Student: What is the target?

Tutor: It is a DUF6894 family protein from Microvirga massiliensis, or possibly one domain of it. The site spans a helical surface and neighboring strands and loops, mixing hydrophobic side chains with many acidic ones.

Student: The target sequence is: MARYFFHLFGGPDVILDEDGIEIGDFEEARTEVKRTIGQLQCEDPAEASKWKGWNLEVVDRFGKVALSISLDEKPERLHSARPQL

The starting binder, a nanobody, is: QVKLEESGGGSVQTGGSLRLTCAASGRTSSINLMGWFRQAPGKEREFVSGINRSGSYTGYADSVKGRFTISRDNAKNTVDLQMNSLKPEDTAIYYCAASFFLLNSSREEIFGYWGQGTQVTVSS

Tutor: Numbering runs sequentially along each chain, without an antibody scheme, and every substitution is in the binder. All structures and binding effects here are predicted rather than measured.

Student: CDR3's Phe101 rests against target Leu8, Trp51 and Leu71. What does Phe101Ile do?

Tutor: It ranks lower. Isoleucine keeps only Leu8, and despite new CDR1 contacts, binder Arg27 loses its salt bridge. The smaller side chain probably cannot span this hydrophobic patch.

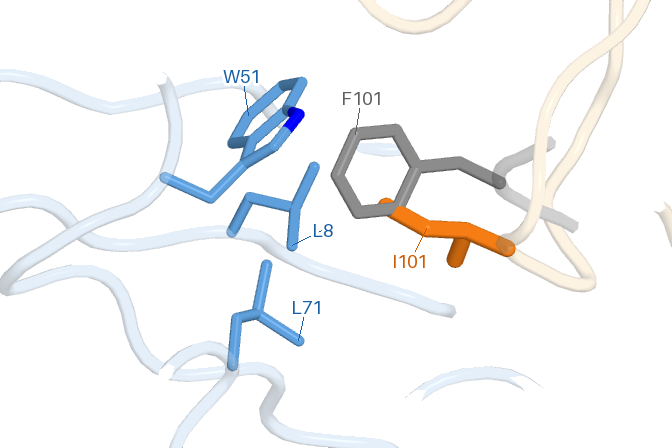
Phe101Ile near target Leu8, Trp51 and Leu71, with the old side chain gray, the new one orange and target residues blue. These views use one predicted model apiece and draw its polar contacts as dashes; the text follows the consensus of the predictions, so the two can differ.

Student: Ile110, also in CDR3, lies against target Ile15. How about Ile110Leu?

Tutor: That design ranks far lower. Leucine only grazes target Leu8, Ile15 and Trp51. The two side chains are equal in size, so branching next to the backbone may be what suits this spot.

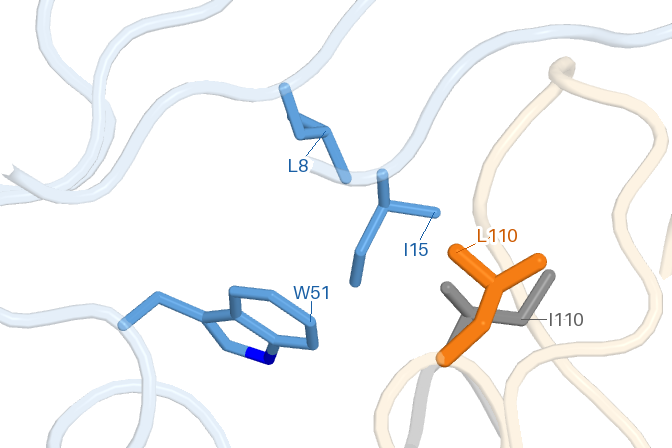
Ile110Leu with target Leu8, Ile15 and Trp51.

Student: Arg27Pro replaces a CDR1 residue that forms a salt bridge with target Glu43. What follows?

Tutor: The rank is about the same, and the starting design remains the incumbent, our best so far. Proline makes no lasting contact, while binder Leu102 picks up target Ile21. The bridge seems dispensable here.

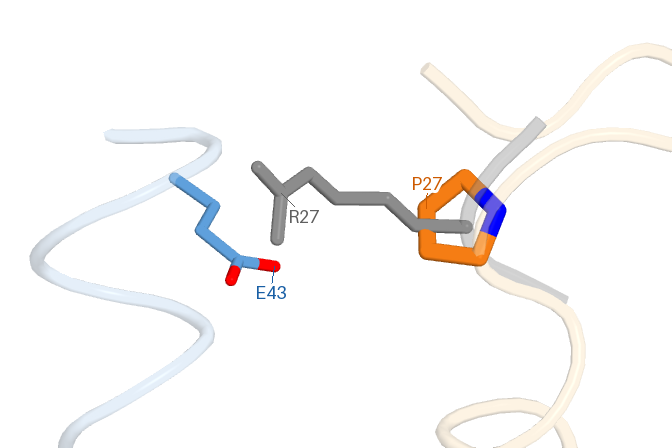
Arg27Pro with target Glu43.

Student: In CDR3, Leu102 touches target Phe6 and Ile110 touches Ile15. What about Leu102Phe/Ile110Val?

Tutor: This ranks higher and becomes the incumbent. Phe102 keeps target Phe6 and also reaches helix residues Glu32, Val33 and Thr36, while Val110 retains Ile15. The ring plausibly fills space between strand and helix, although neither substitution appears alone.

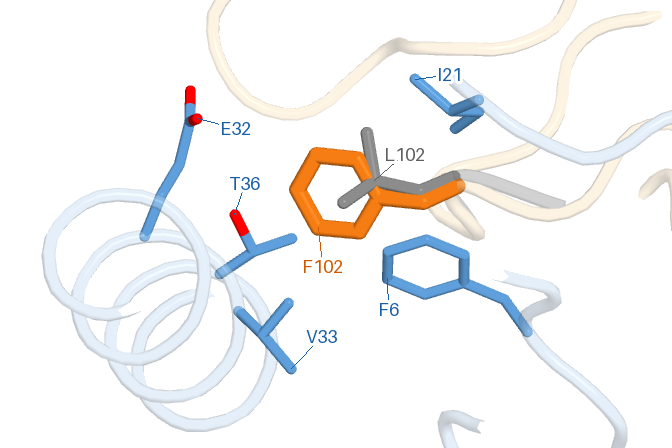
Leu102Phe with target Phe6, Ile21, Glu32, Val33 and Thr36.

Student: Phe102Asn/Ser105Ala replaces that ring and a CDR3 serine that skims target Ile15 and Glu18. How does it fare?

Tutor: It ranks far lower. Neither new residue holds a contact, the binder repositions, and its Asn104 loses hydrogen bonds to target Glu18 and Gly20. Small, polar asparagine is probably a poor replacement for the ring, though the alanine may contribute.

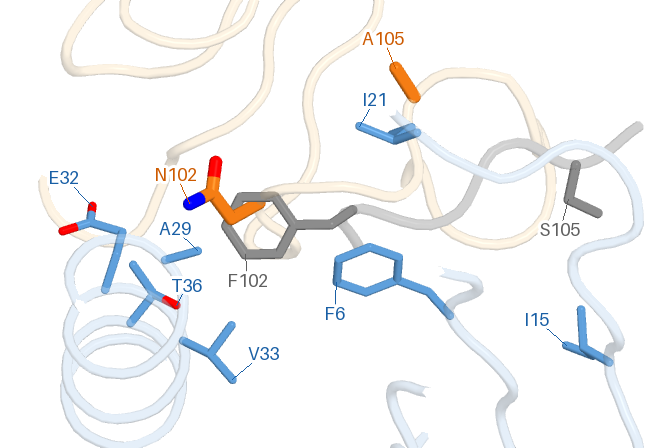
Phe102Asn/Ser105Ala with target Phe6, Ile15, Glu32, Val33 and Thr36.

Student: And Phe102Gly/Glu109Ile? The ring lies between strand and helix, while CDR3's Glu109 brushes target Ile15 and Trp51.

Tutor: The pair ranks far lower. The binder's placement is too uncertain to read contacts from. Glycine could remove an anchor and loosen the loop, but its effect cannot be separated from the isoleucine's.

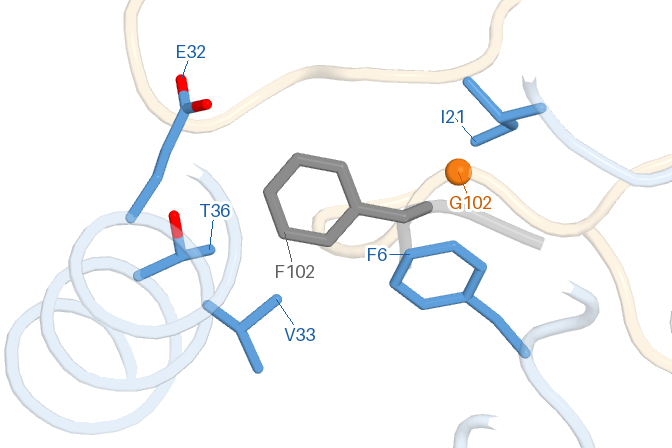
Phe102Gly, laid onto the earlier design's pose, with target Phe6, Glu32, Val33 and Thr36.

Student: CDR2's Arg53 has no stable partner, and Ser105 only skims target Ile15 and Glu18. What happens with Arg53Pro/Ser105Arg?

Tutor: The design ranks far lower. Pro53 also lacks a partner, and Arg105 merely grazes target Asp19 and Gly20. The binder settles differently, gaining some backbone hydrogen bonds but losing Leu103's contact with target Leu8. Proline's rigidity or arginine's bulk might be responsible.

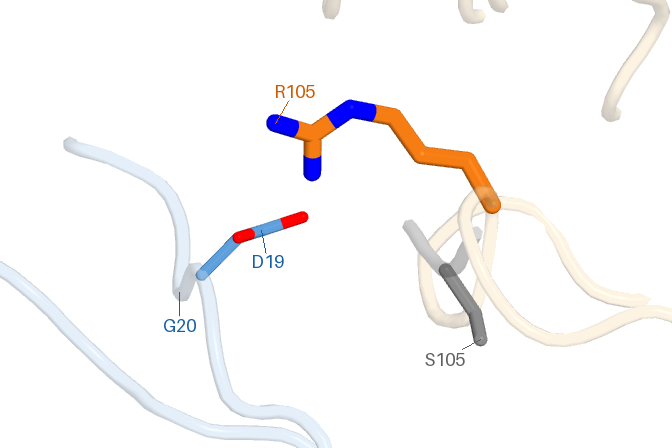
Ser105Arg with target Asp19 and Gly20, the old binder laid onto the new pose.

Student: CDR3's Phe100 contacts target Thr36, Leu40 and Glu47, and Val110 contacts Ile15. What of Phe100Pro/Val110Ile?

Tutor: It ranks about level, so the incumbent stays. Pro100 keeps only target Leu40, which binder Phe101 now touches too, and Ile110 holds Ile15. A ring at 100 appears unnecessary, unless the isoleucine compensates.

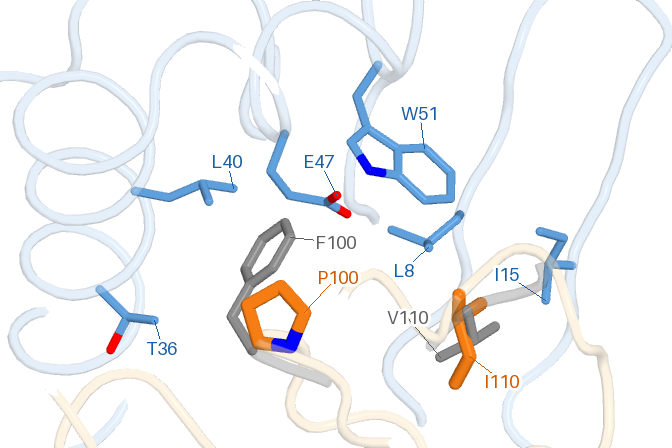
Phe100Pro/Val110Ile with target Ile15, Thr36, Leu40 and Glu47.

Student: Ser30 in CDR1 makes only glancing contact with target Thr36 and Gln39. Does Ser30Arg matter?

Tutor: The rank hardly moves, and the substitution is not kept. Arginine lies along target Gln39 and hydrogen-bonds to it. Perhaps that bond only repays the cost of immobilizing a long side chain.

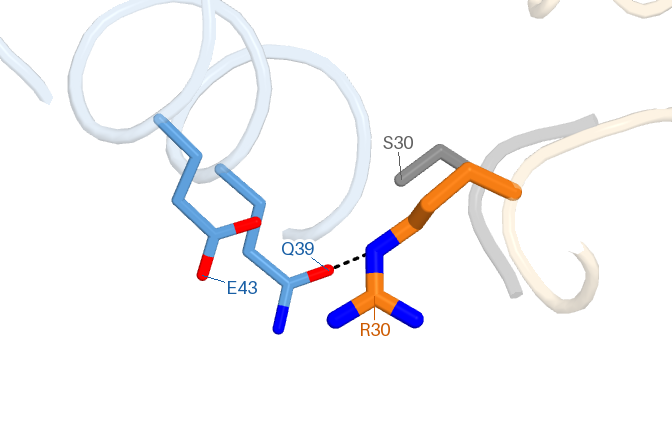
Ser30Arg with target Gln39 and Glu43.

Student: CDR1's Ser29 has no regular contact, while Val110 sits against target Ile15. How does Ser29Thr/Val110Ser do?

Tutor: It ranks far lower. Thr29 gains a hydrogen bond to target Glu43, but Ser110 scarcely reaches Ile15 or Trp51, and binder Leu103 loses target Phe6. Losing the branched hydrophobic group is the likelier cause, given the leucine result.

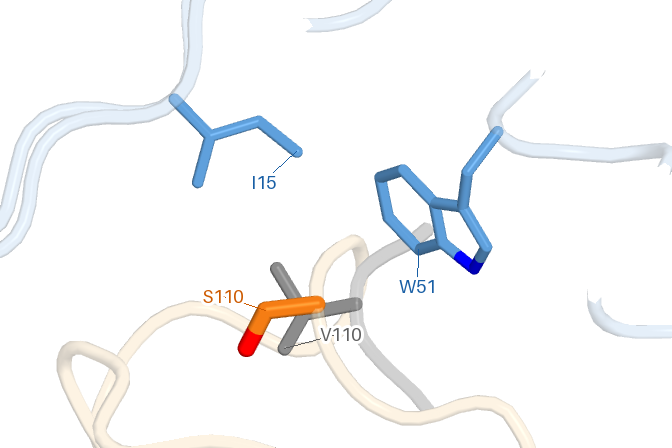
Val110Ser with target Ile15 and Trp51.

Student: Phe100Arg changes the ring touching target Thr36, Leu40 and Glu47. Where does that land?

Tutor: It ranks higher, giving a new incumbent. Arginine still lies against target Leu40 and adds salt bridges to Glu43 and Asp44. It likely suits this helix because its hydrocarbon stem covers the leucine while its charged tip meets the acids.

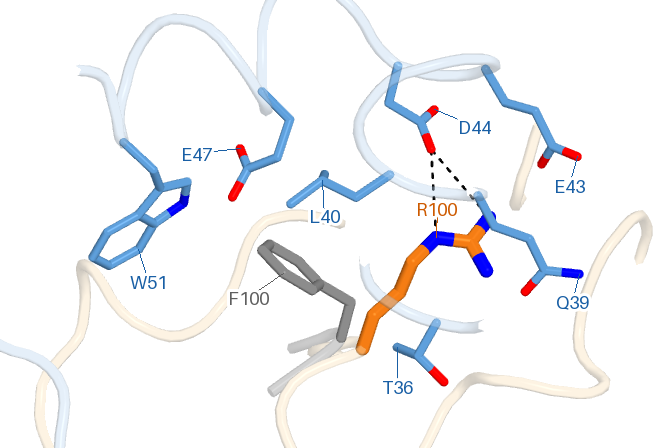
Phe100Arg with target Leu40, Glu43, Asp44 and Glu47.

Student: In CDR1, Ser30 now hydrogen-bonds to target Gln39, and Asn32 brushes Thr36. What about Ser30Arg/Asn32Tyr?

Tutor: Together they rank higher and are carried forward. Arg30 holds target Gln39 and bridges to Glu43, which binder Arg100 releases. Tyr32 meets target Ile21. In CDR2, Arg53 gains a salt bridge to target Glu32, and Tyr57 a hydrogen bond to Glu18.

Student: Does the tyrosine deserve the credit?

Tutor: Not necessarily. Ser30Arg alone makes little difference, but that comparison lacks Arg100. The gain may come from the wider rearrangement.

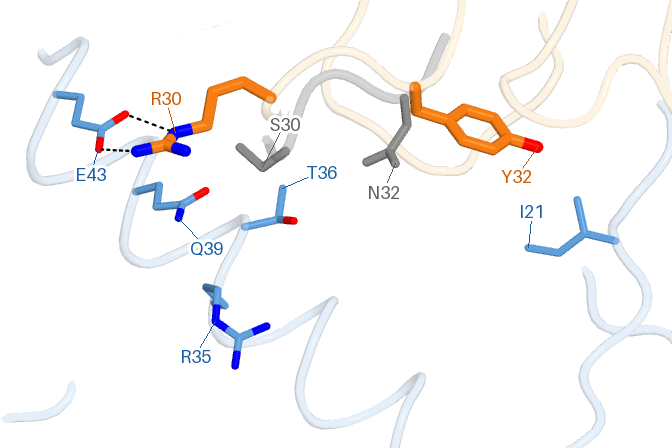
Ser30Arg/Asn32Tyr with target Ile21, Thr36, Gln39 and Glu43.

Student: Phe101 now touches target Leu40, Trp51 and Leu71. What does Phe101Tyr do?

Tutor: It ranks far lower. Tyrosine finds no stable contact, the binder moves, and its Arg27 loses the bridge to target Glu43. The added hydroxyl probably has neither room nor a partner in this hydrophobic patch.

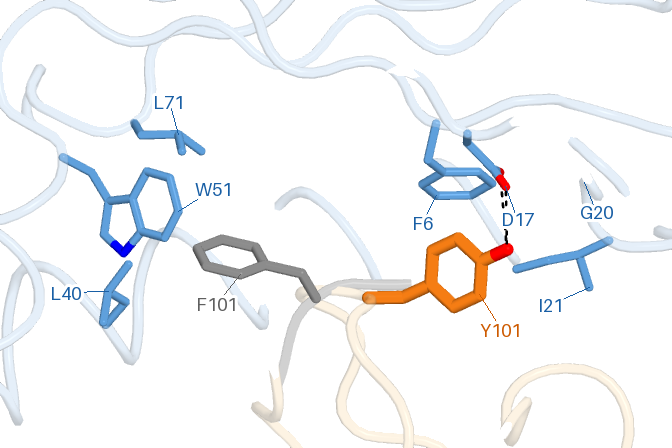
Phe101Tyr with target Phe6, Leu40, Trp51 and Leu71.

Student: Phe101Leu/Phe102Tyr alters both that ring and its neighbor, which contacts target Phe6, Glu32, Val33 and Thr36. What is the result?

Tutor: This one ranks lower. Leu101 keeps only target Trp51, and Tyr102 loses Thr36 but retains the rest. As with isoleucine, a smaller residue at 101 seems to cover too little, though the tyrosine may share responsibility.

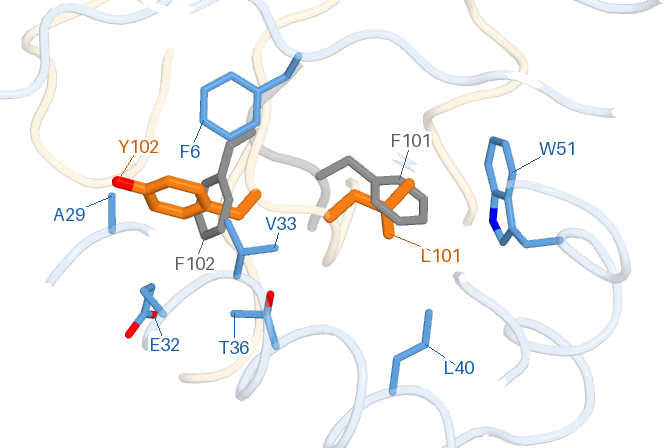
Phe101Leu/Phe102Tyr with target Phe6, Glu32, Val33, Thr36, Leu40 and Trp51.

Student: Arg100 lies against target Thr36 and Leu40 and bridges to Asp44. How about Arg100Pro?

Tutor: It ranks far lower. Proline just grazes target Thr36, and binder Arg30 loses Gln39. The earlier proline design only has to match phenylalanine. Here proline replaces a residue supplying both packing and charge pairing, which probably explains the difference.

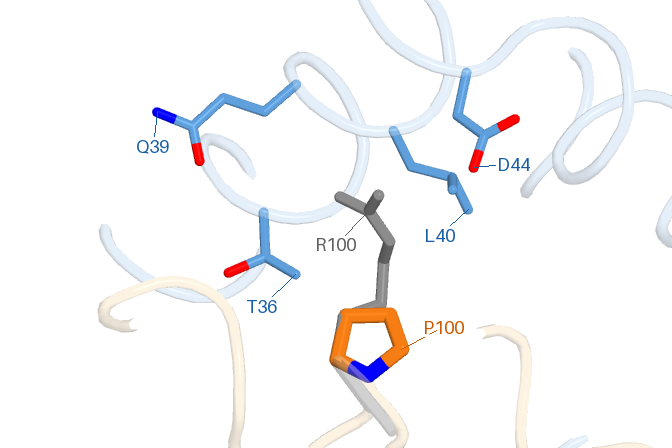
Arg100Pro with target Thr36, Gln39, Leu40 and Asp44.

Student: CDR2's Tyr57 hydrogen-bonds to target Glu18 and touches Asp19. CDR3's Asn104 also touches Asp19 and hydrogen-bonds to Asp17, Glu18 and Gly20. What happens with Tyr57Gln/Asn104Asp?

Tutor: The design ranks far lower. Gln57 trades the tyrosine's contacts for a bond to the backbone of target Gly20. Asp104 keeps its backbone bonds but loses Gly20 and puts negative charge near target Asp19. Repulsion is a plausible cause, as is the lost tyrosine.

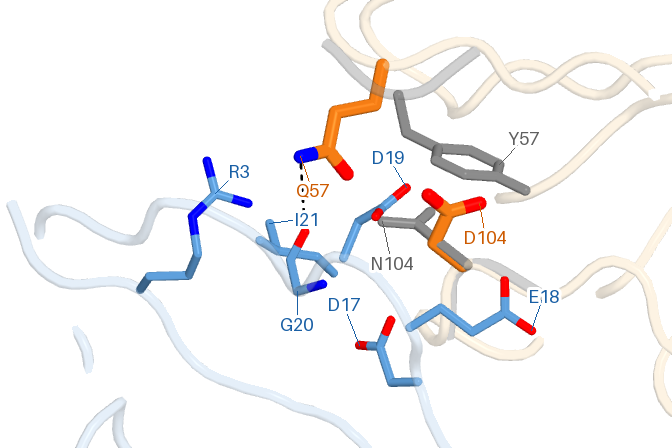
Tyr57Gln/Asn104Asp with target Asp17, Glu18, Asp19 and Gly20.

Student: Binder Tyr32 contacts target Ile21, and CDR3's Tyr113 brushes Asp44. What about Tyr32Lys/Tyr113Arg?

Tutor: It ranks much the same, so the incumbent stands. Lys32 bridges to target Glu32 and Arg113 to Asp44, but binder Arg53 loses its own bridge. Both acids already have partners in the incumbent, so the new charges may add little.

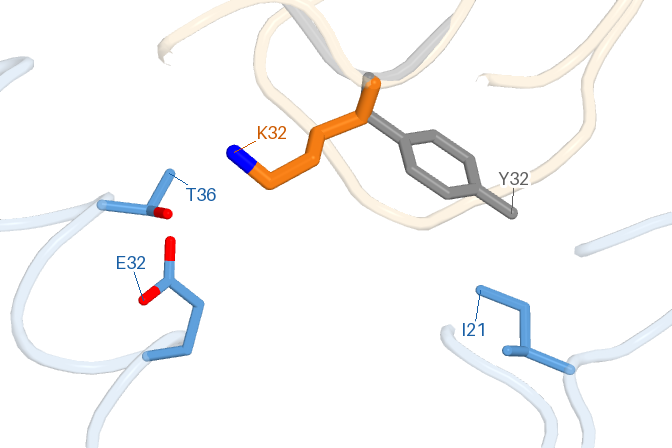
Tyr32Lys with target Ile21, Glu32 and Thr36.

Student: Which design is best overall?

Tutor: The one carrying Ser30Arg/Asn32Tyr/Phe100Arg/Leu102Phe/Ile110Val. It ranks far higher than the start, and its interface is predicted with confidence.

Its sequence is: QVKLEESGGGSVQTGGSLRLTCAASGRTSRIYLMGWFRQAPGKEREFVSGINRSGSYTGYADSVKGRFTISRDNAKNTVDLQMNSLKPEDTAIYYCAASRFFLNSSREEVFGYWGQGTQVTVSS

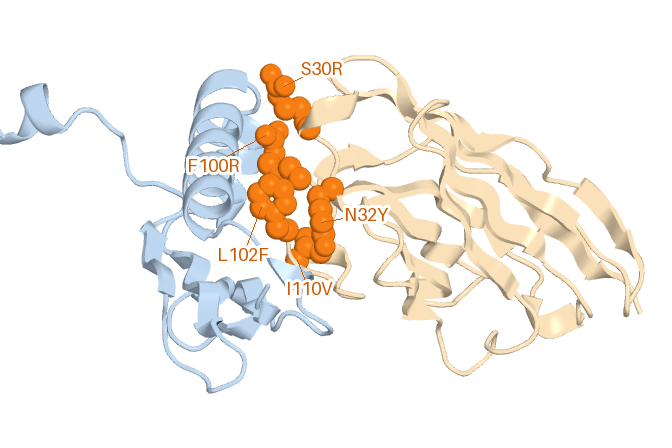
The whole final complex, with the target pale blue, the binder pale orange and side chains that differ from the start as orange spheres.

Student: So what does this target want from a binder?

Tutor: The predictions favor a hydrophobic CDR3 with positive charge beside the acidic helix. They prefer phenylalanine at 101, against target Leu40, Trp51 and Leu71, and at 102, between target Phe6 and the helix. Position 110 suits valine or isoleucine against target Ile15, and 100 suits arginine, covering Leu40 and pairing with Asp44.

Binder Leu103, never varied, rests on the strands, while Asn104 and Tyr57 hold the acidic loop. Arg30 and Tyr32 help as a pair, although tyrosine at 32 appears replaceable.

The predictions disfavor smaller side chains or a hydroxyl at 101, leucine at 110, and proline in place of Arg100. Evidence from paired substitutions also cautions against glycine or asparagine at 102, serine at 110 and an acid at 104. Further salt bridges to acids that already have partners bring no clear predicted gain.